# A minibinder for a stress-response A/B barrel protein

A histidine on a β-strand sits among hydrophobic side chains in this site, with acidic residues and lysines nearby. The target is a stress-response A/B barrel domain-containing protein from Gammaproteobacteria.

Target sequence: MIRHILLIKFKASVQSSQITAVKTLFETMPDKIEGVVDVEWGLNDSPEGMNKNFTHAVLMTFADEAARARYLPHPQHEALKEEFVPLLDDIIVFDYPV

Starting binder: QADYDEDDGEGGEFARYAERELRRLKRSQARAKREGRAEEHRQEAIRLFEFVERIFEEYEREGRISRRAAEEVARALRQLRVIIAYDNI

Backbone model:
Amino acid sequence: MIRHILLIKFKASVQSSQITAVKTLFETMPDKIEGVVDVEWGLNDSPEGMNKNFTHAVLMTFADEAARARYLPHPQHEALKEEFVPLLDDIIVFDYPV
Amino acid sequence: QADYDEDDGEGGEFARYAERELRRLKRSQARAKREGRAEEHRQEAIRLFEFVERIFEEYEREGRISRRAAEEVARALRQLRVIIAYDNI
């Protein structure tokens, strides 16, 4: 399995309704794309000075490397990025096999 | 936020951070470019790299960076991270 982590910093102008819409898009990926095993979404609640204004995280799990390779160019993932990427002030992407 | 107009103080620390980040982002873009990124994203990244490089060249020459220029560089570096990571988000 592969873990795919996004640490997210949204632009100051982003509204909570836009964040909720993106959350829903991520959480529905397992139903739309074969090999996406699970998606977790969370608020960063670590102590002050540790979050560097990254407020949200996505933890996505892929069945294998082939599943990740299908996900990245997948039309449903591209559609998600159309709604998600314009909202970003910054992002960190971290992947590791398990 | 500290004032970035100081020669060796917080301005110097920011300039060293920005230089390291600029080099890292250039390496990342070179790899992405070989993978055929959209022309619009490529042109935006080039523009942002040139902007940051011009400000860094001014800092090297003058030994300081204004607070406004430092804020613009920081914003440009964040935009570059998003653009370069696009295929992997």

Every structure and outcome here is a computed prediction, not a laboratory measurement.

On the binder's helix 3, Arg78 and Arg81 form salt bridges with target Asp89 and Asp90, respectively, while Val82 and Tyr86 add packing. In the binder's tail, Ile89 rests against target Phe84 and Ile91 and makes a backbone hydrogen bond with target His4. Each candidate is built from and compared with the reference, the best design so far.

## Helix 3 and the tail

Problem: Does mutating arginine 78 to asparagine and isoleucine 89 to tyrosine improve predicted binding, or is it a liability?

Solution: It's a liability. No reliable pose emerges. Losing the salt bridge to target Asp89 or crowding the tail could be responsible.

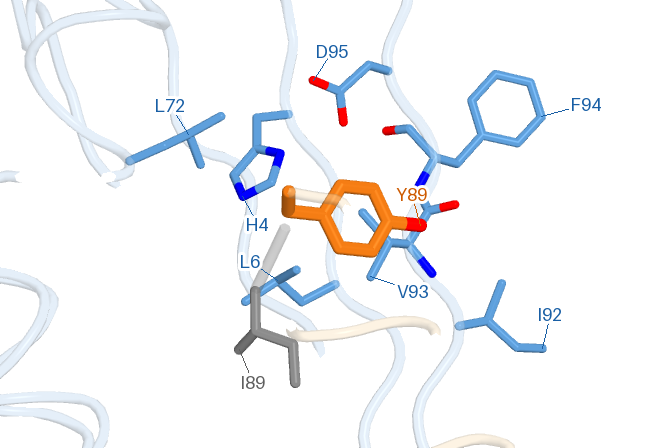
Isoleucine 89 (gray) to tyrosine (orange), overlaid on the reference pose, with target residues including His4, Leu6 and Val93 in blue. Throughout, dashed lines are the polar contacts of just the one model drawn; some don't hold up in repeat predictions, and the text doesn't count them.

Problem: Do alanine 85 to glycine and isoleucine 89 to arginine improve recognition of the target?

Solution: No, predicted recognition worsens greatly. The binder cannot be placed with confidence. Glycine may loosen helix 3, and arginine brings charge to a hydrophobic patch.

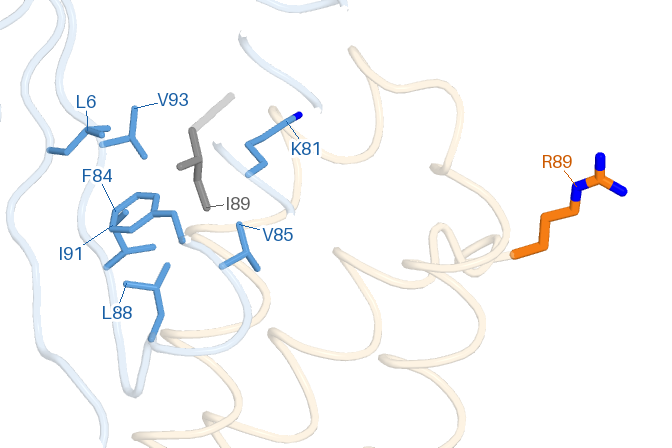
Isoleucine 89 to arginine, overlaid on the reference pose, with target Phe84 and Ile91.

Problem: Do glutamate 13 to glycine and asparagine 88 to tyrosine improve binding?

Solution: Yes, predicted binding improves, and this candidate becomes the reference. Binder position 13 has no stable contact either way, and position 88 still only grazes the target. Binder Gln79 gains a hydrogen bond to the backbone of target Leu88, but neither mutation can be credited alone.

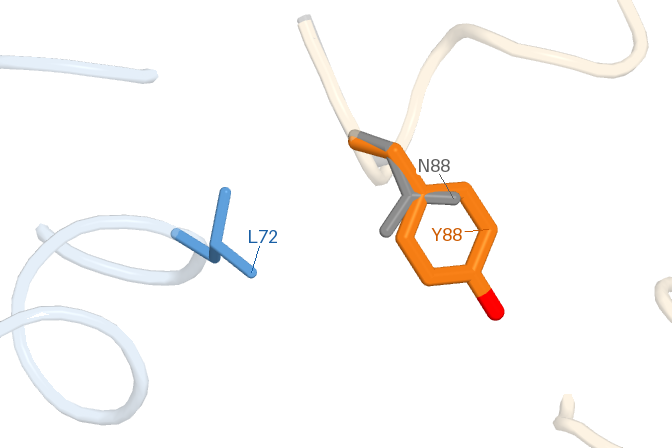
Asparagine 88 to tyrosine, beside target Leu72.

## The supporting helices and the tail

Problem: Does the phenylalanine 56 to leucine candidate outperform the reference in predicted binding?

Solution: It does, by a wide margin, and becomes the reference. Neither side chain at this helix 2 position holds a target contact, yet binder Lys33 gains a salt bridge with target Glu78. Leucine may repack the helices, bringing helix 1 within reach.

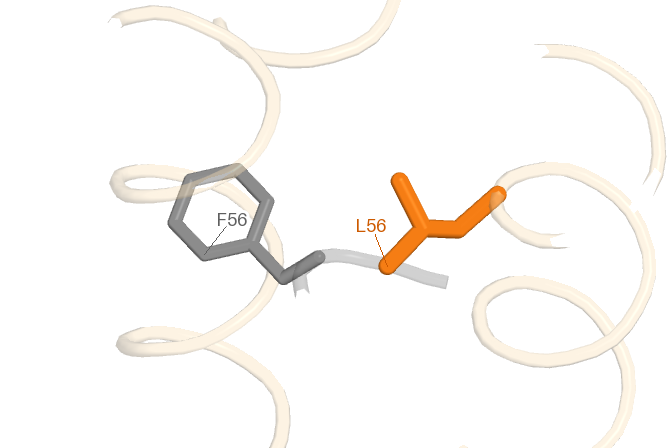
Phenylalanine 56 to leucine, with the earlier binder overlaid on the new pose and no target residue nearby.

Problem: Is predicted binding lower or higher after isoleucine 89 to threonine?

Solution: Much lower. Threonine still meets target Phe84 and Ile91, but is smaller and more polar, probably a poorer fit. The backbone hydrogen bond with target His4 shifts to binder Tyr88, and binder Tyr86 loses its hydrogen bonds with target Glu78 and Lys81.

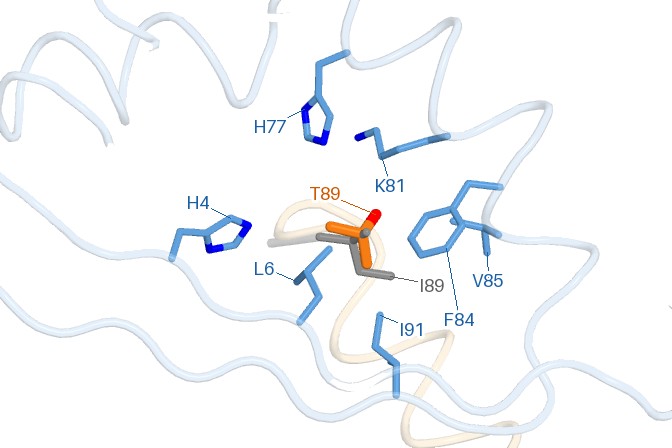
Isoleucine 89 to threonine, with target His4, Phe84 and Ile91.

Problem: Do lysine 33 to histidine and tyrosine 88 to methionine improve binding, or are they a liability?

Solution: They are a predicted liability. Binder Met88 gains packing against target Leu72 and a backbone hydrogen bond with target His4. However, helix 1 loses its salt bridge to target Glu78, which may outweigh those gains.

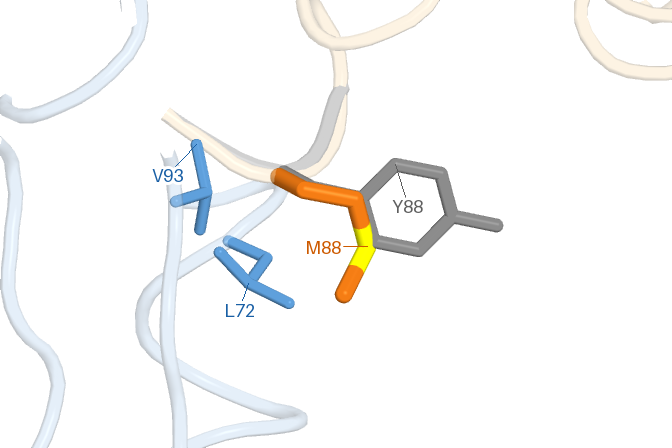
Tyrosine 88 to methionine, near target Leu72 and Val93.

Problem: Does aspartate 87 to tryptophan confer improved recognition?

Solution: No, modelled recognition worsens sharply. The mutation removes a like charge near target Glu78, but tryptophan only brushes the surface. The contacts do not explain the loss.

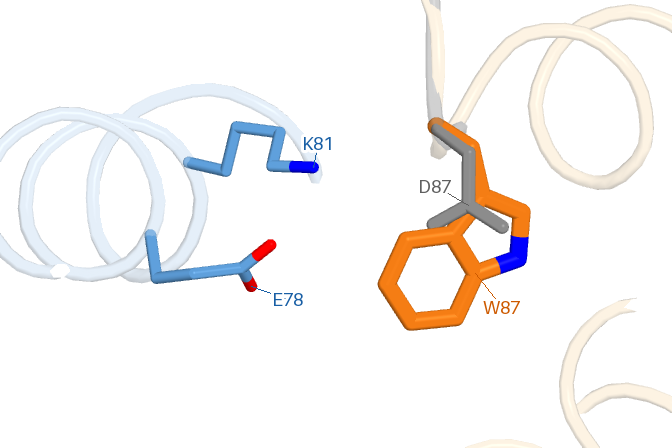
Aspartate 87 to tryptophan, near target Glu78 and Lys81.

Problem: Do aspartate 87 to asparagine and tyrosine 88 to leucine improve binding?

Solution: No, they make predicted binding much worse. Both new side chains merely skim the target. Removing the charge near target Glu78 again brings no evident benefit, so aspartate may help shape the tail.

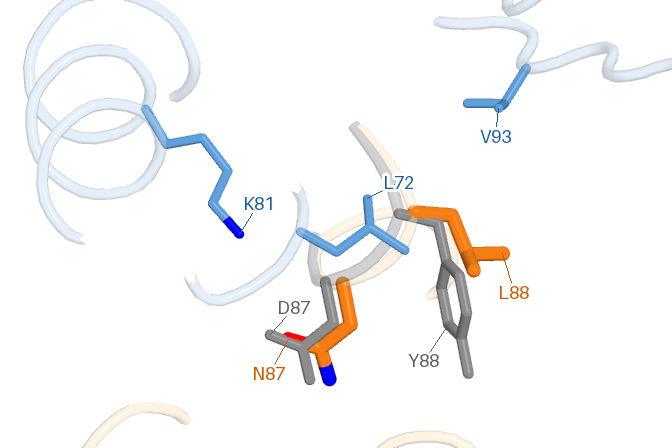
Aspartate 87 to asparagine and tyrosine 88 to leucine, with target Leu72, Lys81 and Val93.

Problem: Does the candidate with glutamine 1 to methionine and phenylalanine 14 to leucine outperform the reference?

Solution: No, it is predicted to underperform. Neither position, at the N-terminus or in helix 1, steadily touches the target before or after, so contacts offer no explanation.

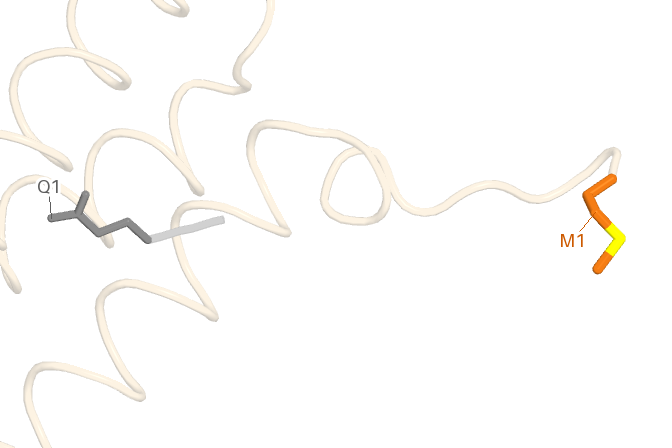
Glutamine 1 to methionine, with the earlier binder overlaid on the new pose and no target residue nearby.

## The packing face of helix 3 and its neighbours

Problem: Is predicted binding lower or higher after alanine 85 to isoleucine and aspartate 87 to proline?

Solution: Lower. Binder Ile85 packs against target Ile91, which alanine only grazes, and binder Arg81 bonds to that residue's backbone. But binder Val82 loses contact with target Asp90, and proline may constrain the tail unfavorably.

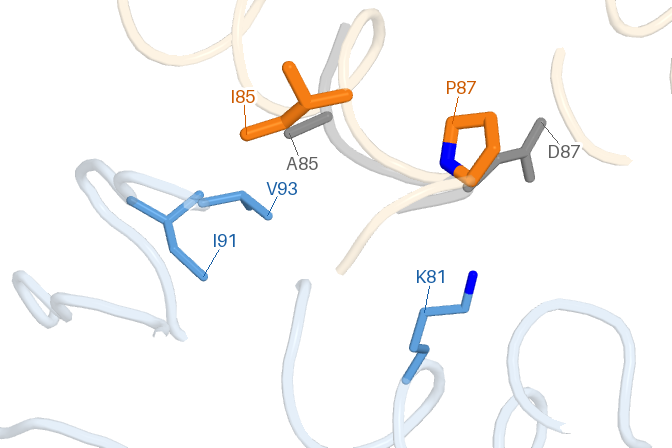
Alanine 85 to isoleucine and aspartate 87 to proline, with target Lys81, Ile91 and Val93.

Problem: Does valine 82 to glutamate improve predicted binding, or is it a liability?

Solution: It's a severe liability. Valine nestles against target Leu88 and Asp90, whereas glutamate yields no dependable pose. A carboxylate probably suits neither the hydrophobic neighbour nor the acidic one.

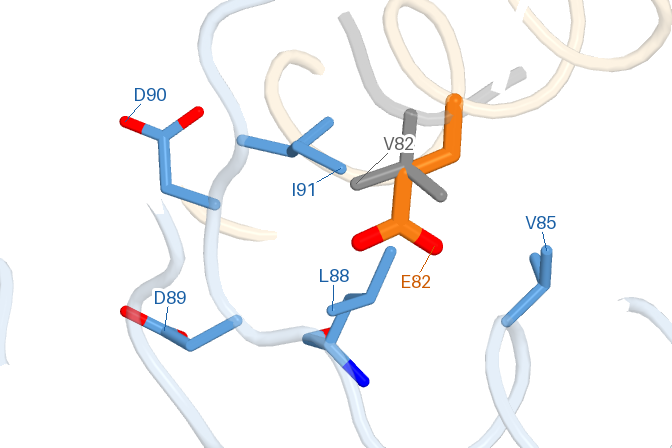
Valine 82 to glutamate, with target Leu88, Asp89 and Asp90.

Problem: Do arginine 81 to histidine and isoleucine 89 to valine confer improved recognition?

Solution: No, predicted recognition is far poorer. Binder His81 trades the salt bridge with target Asp90 for packing and a hydrogen bond at target Ile91. Binder Val89 keeps hydrophobic contacts but loses the bond with target His4, and binder Lys33 loses its salt bridge. Either mutation could be responsible.

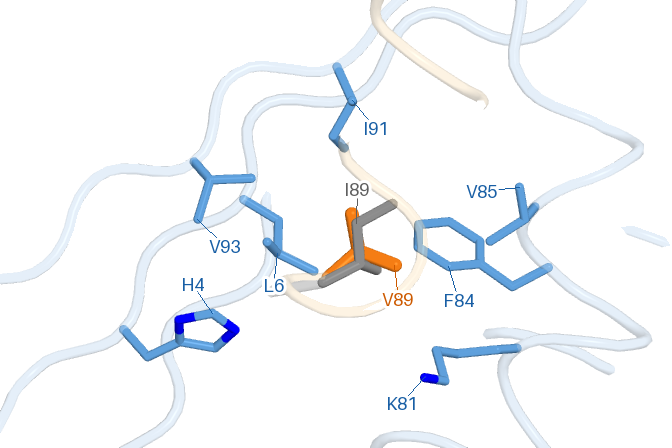
Isoleucine 89 to valine, with target His4, Phe84 and Ile91.

Problem: Does tyrosine 86 to aspartate improve binding?

Solution: No, it makes predicted binding worse. Aspartate keeps the backbone hydrogen bond with target Lys81 and adds a salt bridge there. That apparently cannot replace tyrosine's packing against target Lys81 and Val85 and its hydrogen bond to target Glu78.

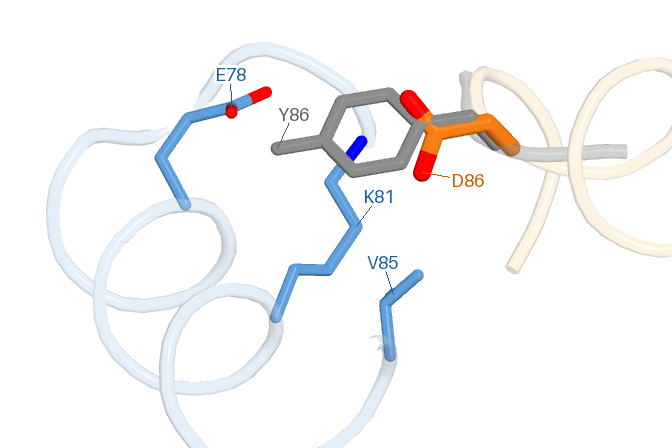
Tyrosine 86 to aspartate, with target Glu78, Lys81 and Val85.

Problem: Does the candidate with valine 82 to methionine and isoleucine 89 to tryptophan outperform the reference?

Solution: No, it is predicted to fall far short. Tryptophan reaches more hydrophobic residues, but the backbone hydrogen bond moves from target His4 to His77. Methionine swaps target Asp90 for Ile91, and binder Gln79 loses a bond to target Asp89. The added bulk may unseat the binder.

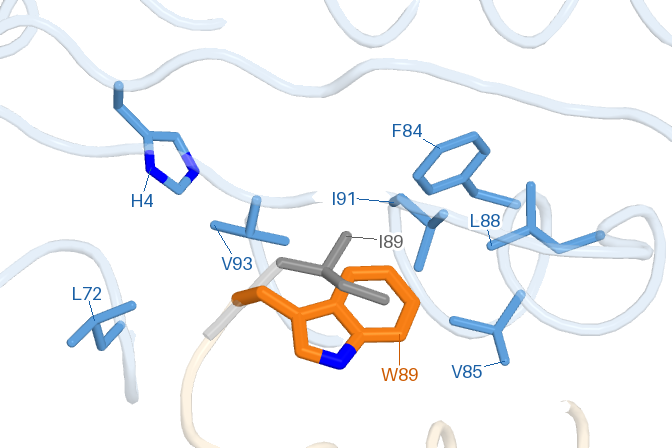
Isoleucine 89 to tryptophan, with target His4, Phe84, Ile91 and Val93.

## Polar contacts along helix 3

Problem: Is predicted binding lower or higher after arginine 75 to asparagine and arginine 78 to lysine?

Solution: Much lower. Binder position 75 has no lasting contact either way, and binder Lys78 keeps the salt bridge with target Asp89. Packing against that aspartate disappears, as does binder Val82's against target Asp90, but these modest changes hardly explain the drop.

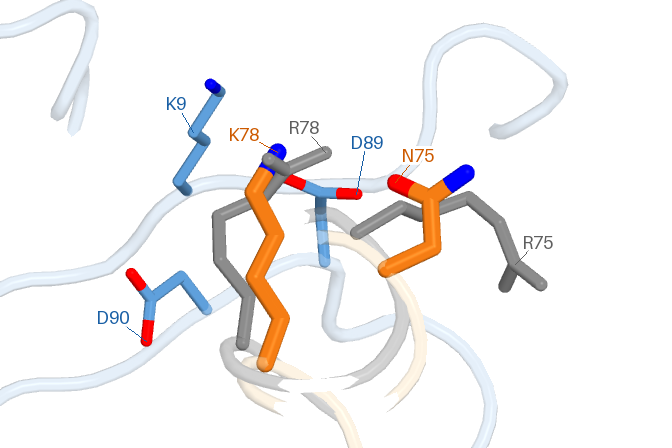
Arginine 75 to asparagine and arginine 78 to lysine, with target Lys9, Asp89 and Asp90.

Problem: Does glutamine 79 to asparagine improve predicted binding, or is it a liability?

Solution: It's a major liability. Glutamine hydrogen-bonds to the backbone of target Leu88 and Asp89. Asparagine offers the same amide one methylene shorter, apparently too short to make either bond.

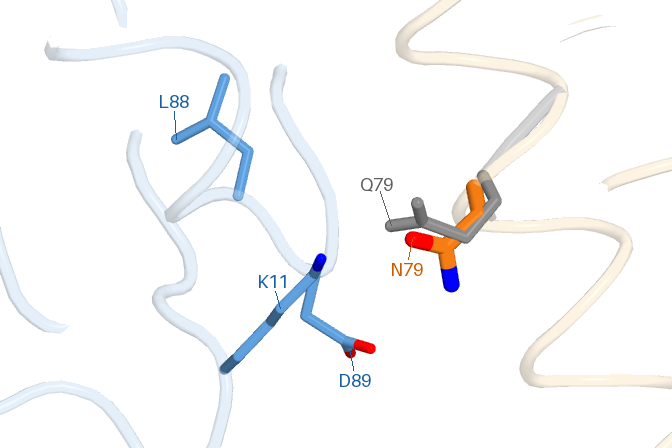
Glutamine 79 to asparagine, with target Lys11, Leu88 and Asp89.

Problem: Do glutamate 53 to lysine and tyrosine 86 to glutamate confer improved recognition?

Solution: No, predicted recognition worsens greatly. No convincing pose is found. Binder Glu53, in helix 2, has no stable contact to lose. Replacing the aromatic ring with a negative charge near target Glu78 is a plausible cause, though not isolated here.

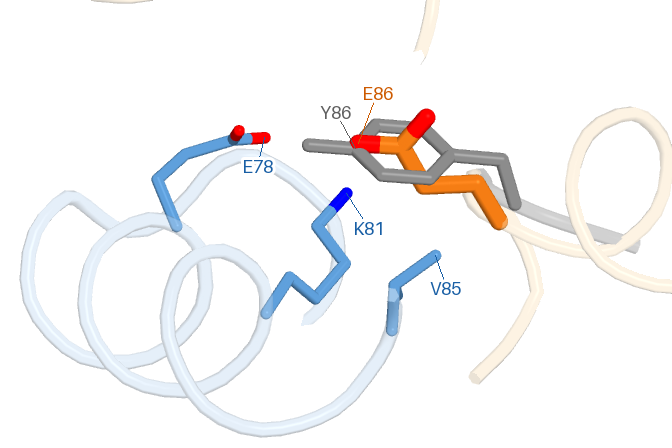
Tyrosine 86 to glutamate, with target Glu78, Lys81 and Val85.

## The whole interface

The best design carries glutamate 13 to glycine, phenylalanine 56 to leucine and asparagine 88 to tyrosine, and is predicted to bind far better than the start.

Final binder: QADYDEDDGEGGGFARYAERELRRLKRSQARAKREGRAEEHRQEAIRLFEFVERILEEYEREGRISRRAAEEVARALRQLRVIIAYDYI

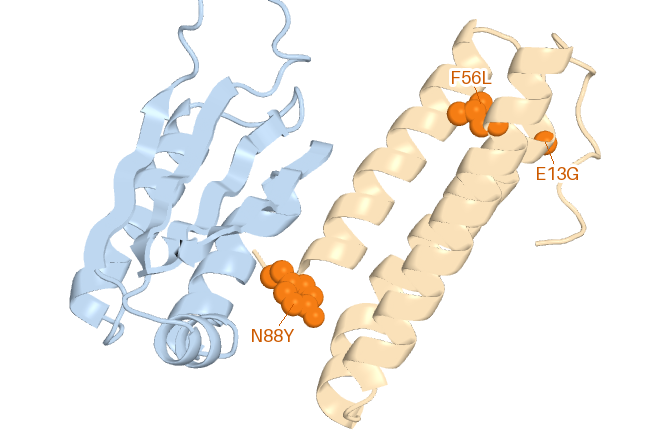
The final complex, with the target pale blue, the binder pale orange and the mutated side chains as orange spheres.

The predictions favor an interface carried by helix 3 and the tail. Binder Ile89 supplies a medium-sized hydrophobic side chain for target Phe84 and Ile91, binder Val82 a compact one for target Leu88, and binder Tyr86 a ring that both packs and hydrogen-bonds. Around them, the predictions favor binder arginines at 78 and 81 facing the target's aspartates, glutamine's reach at 79, and lysine at 33 facing target Glu78, perhaps positioned by binder Leu56.

They disfavor acids at binder positions 82 and 86 and a shorter amide at 79. Every candidate replacing binder Ile89 or Asp87 also fares worse in prediction, although most carry a second mutation, so both residues are best kept.